The target was a permuted papain-like amidase of the YaeF/YiiX C92 family from Flavobacteriales.

Target sequence: MKRIFLFVLFAIFSCQVYQPSENLRNGDLLLVGSSEGNLSEAINAVTQTSKKTNYSHIAMVEKSGNDIWVLHASTENGSERIPLKKFIKNQKENDVQIDIYRIKNEYSPDFDQAILKAKSMLGKPYNYSYILSDTAYYCSDFVYHSFIKDSIFEMNPMTFKNPGETEFNSGWIAFYKKLNLEIPEGEPGCNPNGMAASEKLEPIGSL

Starting binder sequence: QSSFNPGDGMFDGFRKMQEVLDDDDEDDDRVRELREKVAEAAERAKSGSPANREELMRLAQQLMKAYMEQKRRRRREQ

Predicted starting complex, target first:
Amino acid sequence: MKRIFLFVLFAIFSCQVYQPSENLRNGDLLLVGSSEGNLSEAINAVTQTSKKTNYSHIAMVEKSGNDIWVLHASTENGSERIPLKKFIKNQKENDVQIDIYRIKNEYSPDFDQAILKAKSMLGKPYNYSYILSDTAYYCSDFVYHSFIKDSIFEMNPMTFKNPGETEFNSGWIAFYKKLNLEIPEGEPGCNPNGMAASEKLEPIGSL
Amino acid sequence: QSSFNPGDGMFDGFRKMQEVLDDDDEDDDRVRELREKVAEAAERAKSGSPANREELMRLAQQLMKAYMEQKRRRRREQ
Repeated sequence: MKRIFLFVLFAIFSCQVYQPSENLRNGDLLLVGSSEGNLSEAINAVTQTSKKTNYSHIAMVEKSGNDIWVLHASTENGSERIPLKKFIKNQKENDVQIDIYRIKNEYSPDFDQAILKAKSMLGKPYNYSYILSDTAYYCSDFVYHSFIKDSIFEMNPMTFKNPGETEFNSGWIAFYKKLNLEIPEGEPGCNPNGMAASEKLEPIGSL
Repeated sequence: QSSFNPGDGMFDGFRKMQEVLDDDDEDDDRVRELREKVAEAAERAKSGSPANREELMRLAQQLMKAYMEQKRRRRREQ
């Protein structure tokens, strides 16, 4: 009888402590960081300086009944809707951390409209060119357009030059050479780090 | 509004391309064909036509997939 009581106590306590997905809401944003950084410390740094984040991917949460879904543009499948558990598994295979951001209430986001917009953009190929298109999306582009009606995010002119230099970054030269494309210098774009630094977002935690 | 570097925070697409950037071997016939189709579609897309941009995006995705398949095949042959 005493041993059964102890097992019940530990199970109940563990379940309550380790379920941060229960705090997710419609329109929450999942920011995926590289394995080279401690992203728990990077969350604290993002509230002080955006230069310390190393996010490479962004996705949006949809809650539907008891199920939690992710809406995003992936390199593997393009714009897709997948279960949260599958999303977490796919990202954790790369030893990365997933941070949660929420749009502040003062900006009055319409999450139902954002989810409807995101769903209208599913089934499109991933946009490797980073030149904006209505029929292919990269990760931050997909999230930007999901919230277009509420004007939550911004596009800015892209530069493929190293800071303070006139030459293009050698990695980007190689990238666009592989694609057989000209570098789209000055074209509008957005990225996960720029979105995470938005004053309209607040960090909520991690998965 | 200042410009931003899209590689700041490393996009998934940029990371995935890094896997094939150091391949010194000649491209297979499929990759070479898709590279040519991308160049032709890029020229057409300069007109600003949405349909031409859509074709360019589709071909760029196919080219990236072809690079990844080429790399996987070469690993199996090693």

All structures and outcomes here were computed predictions, and none was confirmed by experiment.

Trial 1 changed the binder from S to T at position 3, M to R at 10, M to Y at 57 and L to M at 63. On the target, S3 had touched P157 and T159, M10 grazed S56, M57 lay against S129, S133 and A136, and L63 met L179. The variant ranked worse. The binder shifted, with R10 hydrogen-bonding to the target's T53 backbone and Y57 moving to target I131 and L181. No single substitution could be blamed.

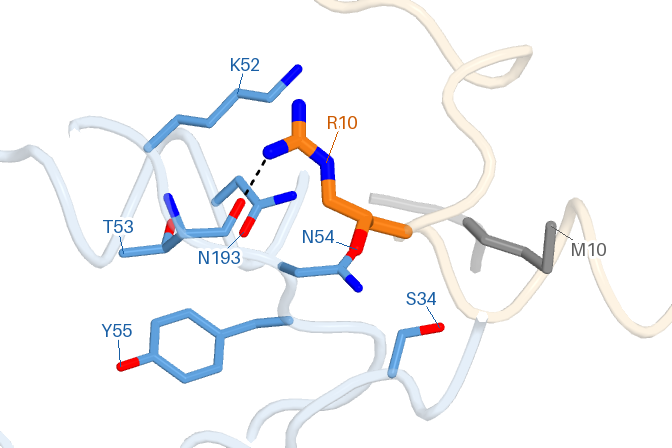
M to R at position 10, old side chain gray and new orange, with target T53 and N54 in blue. In every panel, a dashed line is a polar contact in that particular model; the discussion ignores those that don't recur across predictions.

Trial 2 substituted M to H at position 57, in helix 3, where methionine touched target S129, S133 and A136. It ranked better and became the running best. Histidine hydrogen-bonded to target N127 and S129, suggesting that a polar ring suited this polar patch, at least in this background.

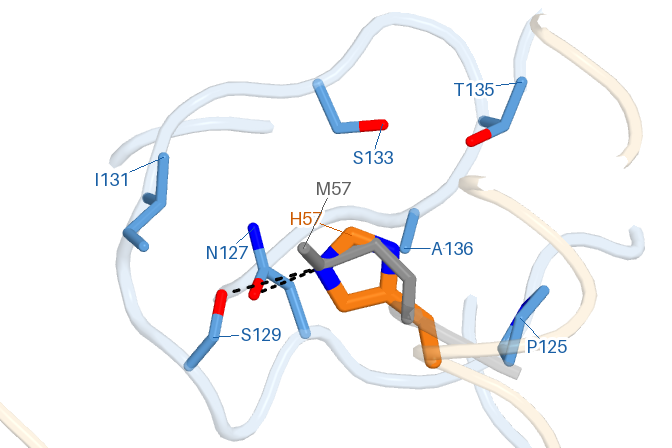
M to H at position 57, with target N127, S129 and A136.

Trial 3 combined M to Q at position 10, F to H at 11, D to E at 12 and A to L at 60. M10 had touched target N191, F11 lay among target Y130, Y138 and W172, D12 hydrogen-bonded to target H57, and A60 brushed target Y128 and L179. The combination ranked better, and all four were carried forward. Q10 made little contact, H11 traded target W172 for N191, and the longer E12 added hydrogen bonds to target T75 and the S56 backbone. L60 settled against target L179 and L181. Greater polar reach and fuller hydrophobic packing may both have helped.

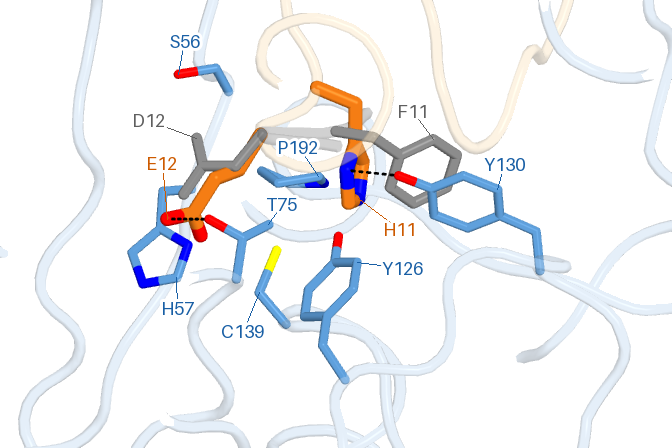
F to H at position 11 and D to E at 12, with target H57, T75 and Y130.

Trial 4 introduced N to D at position 5, D to E at 23, A to Q at 39 and L to M at 60. N5's backbone had bonded to target N191, D23 and A39 skimmed target K178 and N180 respectively, and L60 met target L179 and L181. This ranked far worse. Q39 gained a hydrogen bond to target N180, but M60 left the leucines for target S129, a plausible source of the loss.

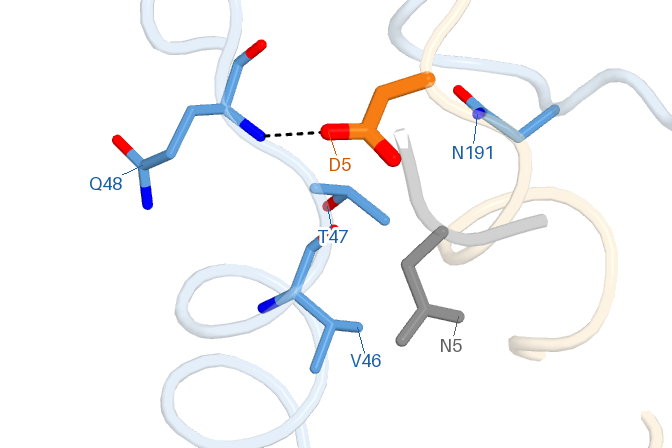
N to D at position 5, old binder overlaid on the new pose, with target T47 and N191.

Trial 5 changed E to R at position 36, which scarcely reached target N180. The ranking hardly moved. Arginine stayed equally peripheral, probably explaining why charge reversal was tolerated.

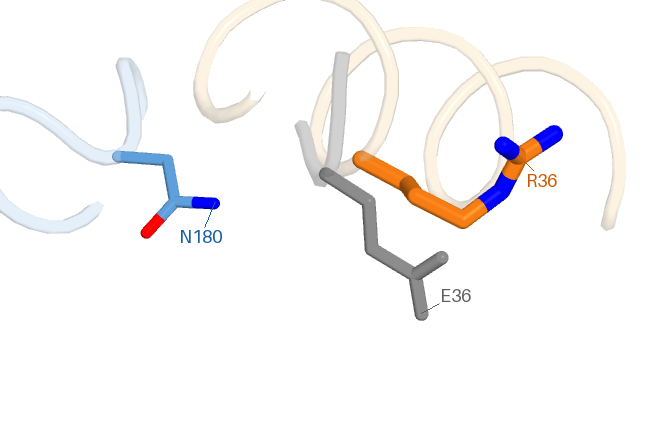
E to R at position 36, with target N180.

Trial 6 substituted L to F at position 63, where leucine rested on target L179. The design ranked far worse. Phenylalanine found no stable partner, and binder G13 lost its backbone hydrogen bonds to target Y126 and Y130. The ring was probably too bulky to fit without disturbing the wider interface.

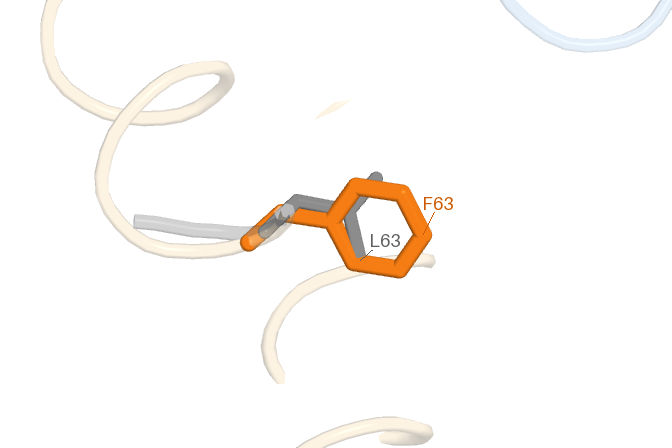
L to F at position 63, old binder overlaid on the new pose.

Trial 7 changed R to I at position 53, whose arginine formed a salt bridge with target D134. It ranked level with the running best. Isoleucine only grazed target S133, while binder H57 regained hydrogen bonds to target N127 and S129. The bridge seemed dispensable, or its loss was offset.

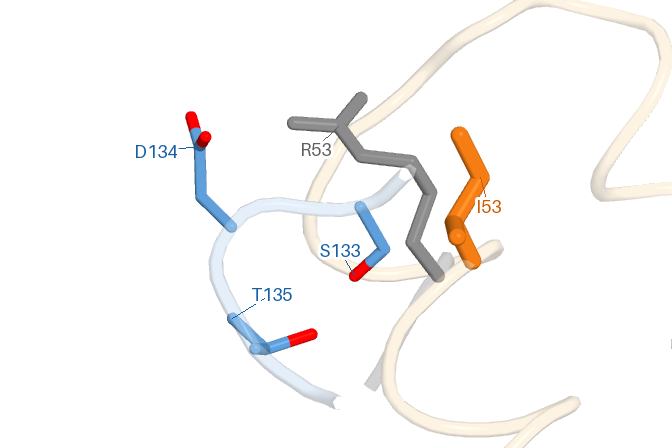
R to I at position 53, with target S133 and D134.

Trial 8 substituted R to D at position 35, in helix 2. Arginine had hydrogen-bonded to the target backbone at K177 and K178 and touched N180. The result ranked far worse. Aspartate formed a salt bridge with target K178, but its side chain cannot donate hydrogen bonds to backbone carbonyls. Arginine had probably capped the end of that target helix.

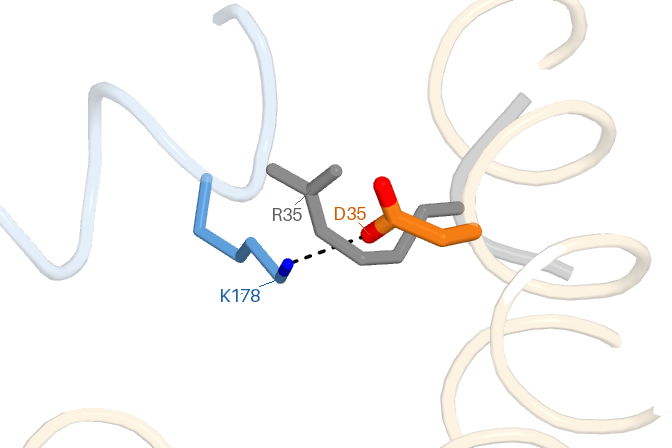
R to D at position 35, old binder overlaid on the new pose, with target K178.

Trial 9 changed P to V at position 6, a loop residue lying on target M158 and F160. It ranked about the same. Valine touched target F160 and W172, apparently an even exchange of hydrophobic contacts.

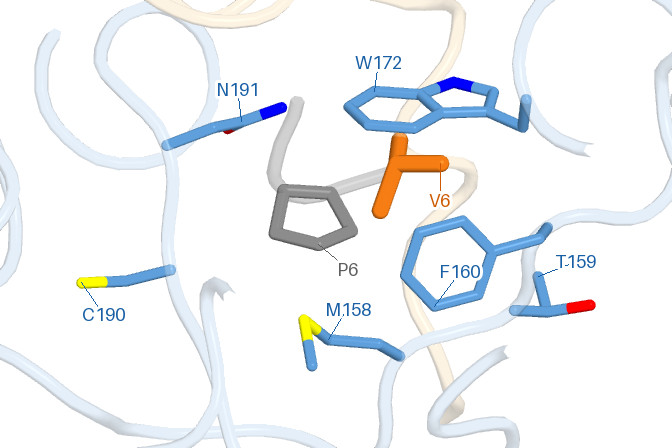
P to V at position 6, with target M158, F160 and W172.

Trial 10 combined H to D at position 11, E to D at 12, P to K at 50 and H to M at 57. H11 had touched target Y130, Y138 and N191, E12 bonded to target S56, H57 and T75, P50 skimmed target T135, and binder H57 met target N127, S133 and A136. The ranking was essentially unchanged. K50 had no partner and M57 kept only target S133. D11 bonded to target Y126 and D12 to target S56 and H57, perhaps compensating for lost contacts.

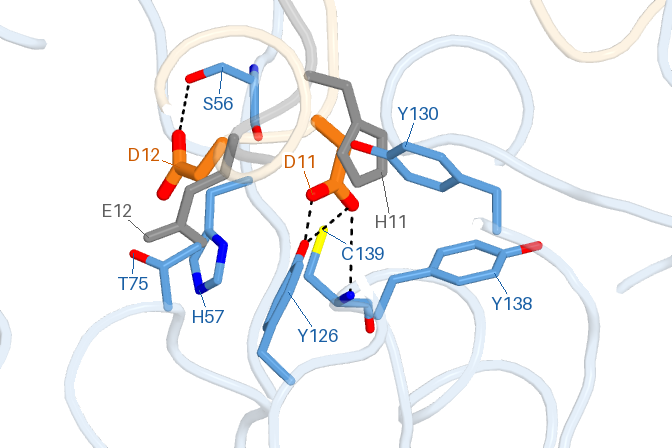
H to D at position 11 and E to D at 12, with target S56, H57 and Y126.

Trial 11 introduced F to R at position 14, K to H at 16, D to L at 27 and A to S at 39. F14 had nestled against target G171, W172 and F175, K16 and D27 formed salt bridges with target E76 and K178 respectively, and A39 brushed target N180. This variant ranked worse. Both bridges disappeared and R14 retained only target W172, so lost charge pairing or aromatic packing could have been responsible.

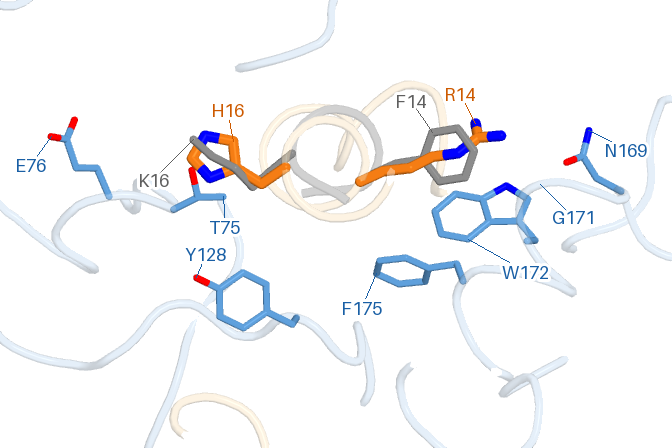
F to R at position 14 and K to H at 16, with target E76, W172 and F175.

Trial 12 changed D to R at position 8, F to D at 14, E to N at 36 and L to A at 60. D8 and E36 had made only glancing contacts, whereas F14 lay on target W172 and F175, and L60 on target L179 and L181. It ranked far worse. The binder adopted a different pose, with R8 against target I43 and D14 near target S40. Removing two hydrophobic anchors may have unseated it.

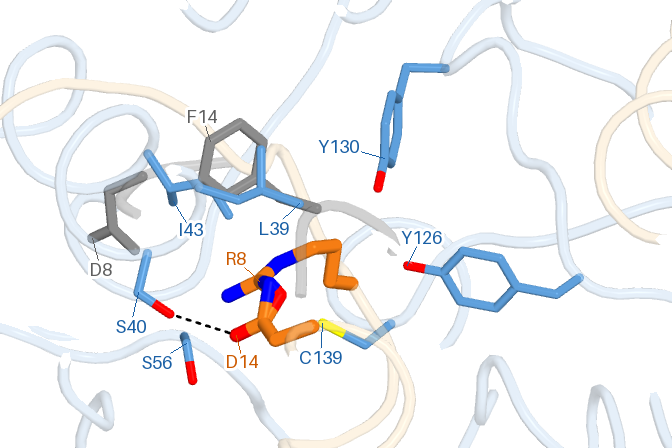
D to R at position 8 and F to D at 14, old binder overlaid on the new pose, with target S40 and I43.

Trial 13 substituted M to I at position 17, in helix 1, against target F175, K178 and L179. The design ranked worse. Isoleucine kept those partners and added target Y128, but binder G13 lost its bond to target Y130, and D27 its bridge to target K178. Branching near the backbone may have nudged the helix.

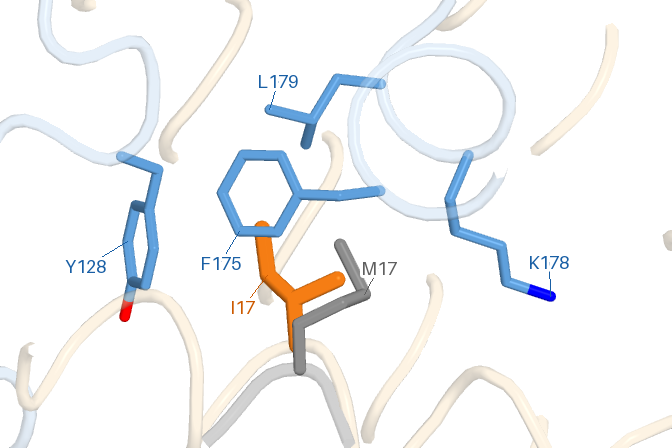
M to I at position 17, with target Y128, F175, K178 and L179.

Trial 14 combined H to F at position 11, A to E at 39, H to M at 57 and L to Q at 60. The old residues had sat by target Y130, N180, S133 and the L179/L181 pair, respectively. Together the substitutions ranked far worse. F11 broadened its contacts, but Q60 no longer reached target L181, and binder M17 lost target L179. Placing a polar amide against the leucines was a likely, though unisolated, cause.

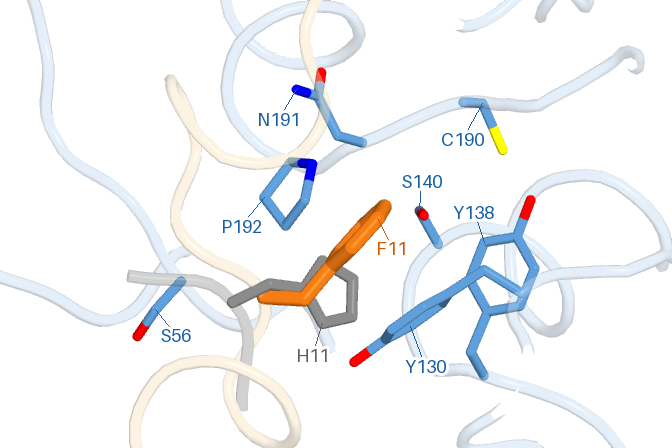
H to F at position 11, with target Y130, Y138 and P192.

Trial 15 changed only H to M at position 57, where histidine touched target N127 and A136 and hydrogen-bonded to S133. It ranked about the same. Methionine touched all three without the hydrogen bond. Histidine's earlier advantage therefore seemed to depend on context, as its bond to target N127 had already gone in trial 3.

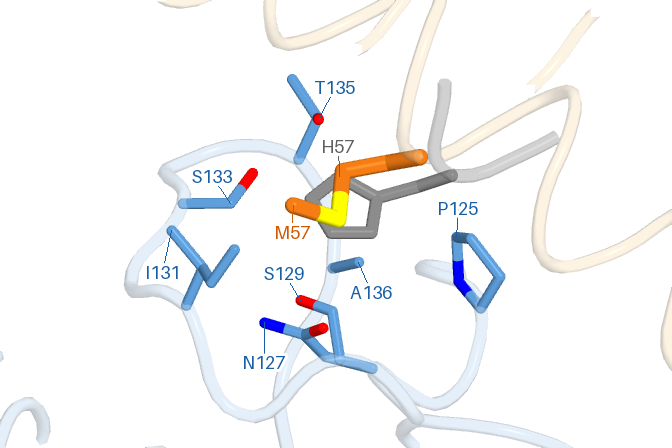
H to M at position 57, with target N127, S133 and A136.

Trial 16 introduced S to T at position 3, R to I at 15, L to A at 60 and L to V at 63. S3 and R15 had grazed target T159 and S56 respectively, while both leucines pressed against target L179. This ranked worse. V63 kept that contact, but A60 barely reached it and lost target L181, suggesting that the smaller side chains underfilled the interface.

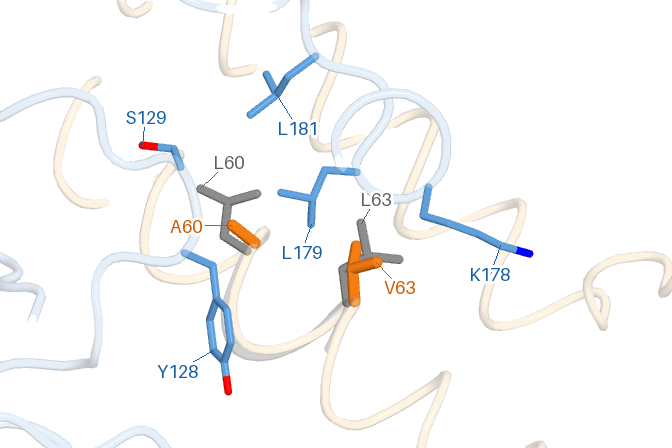
L to A at position 60 and L to V at 63, with target L179 and L181.

Trial 17 substituted E to Q at position 12, which bonded to target S56, H57 and T75. The ranking held roughly steady. Glutamine kept the first two partners and exchanged T75 for target Q91, so hydrogen bonding probably mattered more than charge.

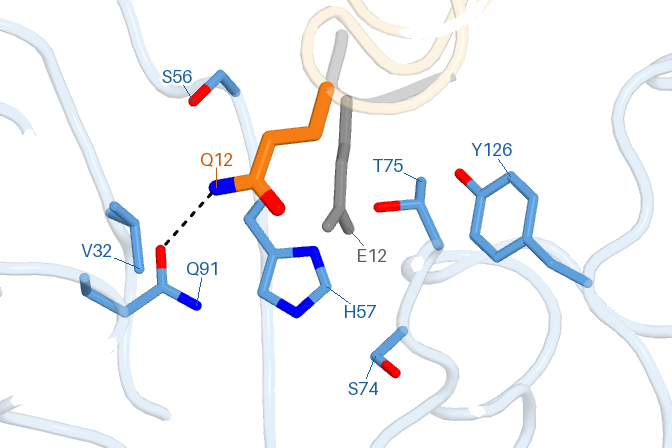
E to Q at position 12, with target S56, H57 and Q91.

Trial 18 combined H to Y at position 11, E to S at 54, L to M at 63 and Y to R at 67. The old residues had touched target Y130, T135, L179 and K178 respectively, with Y67 also bonding to that lysine's backbone. The variant ranked far worse. Y11 and S54 stayed engaged, but M63 and R67 lost steady contact, pointing to this end of helix 3 as the probable cause.

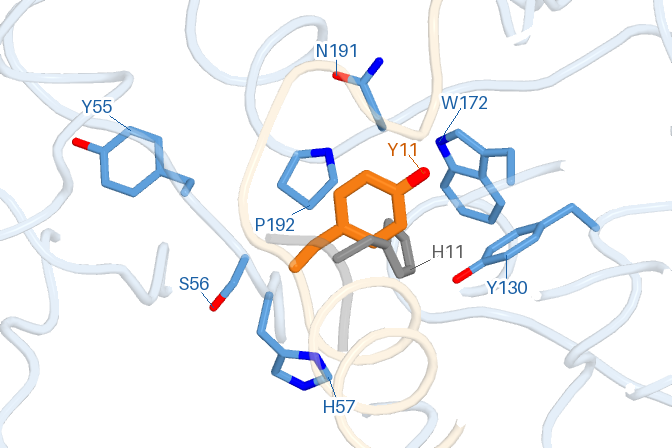
H to Y at position 11, with target Y130, N191 and P192.

The overall best came from trial 3 and ranked far better than the start. It carried M to Q at position 10, F to H at 11, D to E at 12, M to H at 57 and A to L at 60.

Final binder sequence: QSSFNPGDGQHEGFRKMQEVLDDDDEDDDRVRELREKVAEAAERAKSGSPANREELHRLLQQLMKAYMEQKRRRRREQ

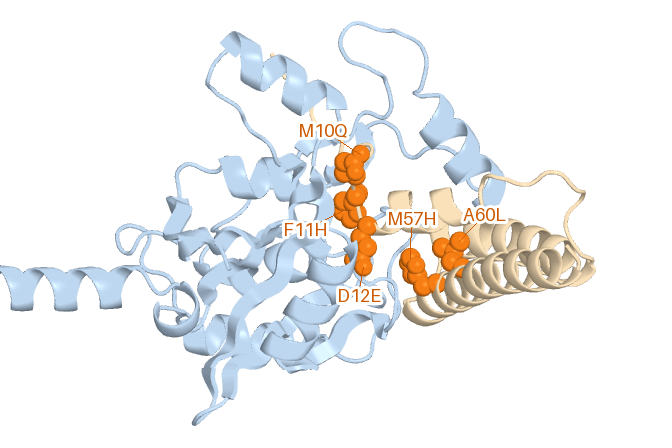
The final complex, target pale blue and binder pale orange, with substituted side chains as orange spheres.

The predictions favored close hydrophobic packing along the target from W172 to L181, supplied by binder F14, an unbranched M17, and leucines at 60 and 63, with R35 and Y67 donating hydrogen bonds to the target backbone. Single substitutions supported the choices at 17, 35 and 63, while evidence for the others came from combinations. A hydrogen-bonding side chain at binder position 12 suited target H57, and binder position 57 accepted histidine or, in the final background, methionine. Positions 6, 36 and 53 tolerated the replacements tried. The predictions disfavored isoleucine at 17, aspartate at 35 and phenylalanine at 63 and, less certainly, charge at 14 or 67 and alanine, glutamine or methionine at 60.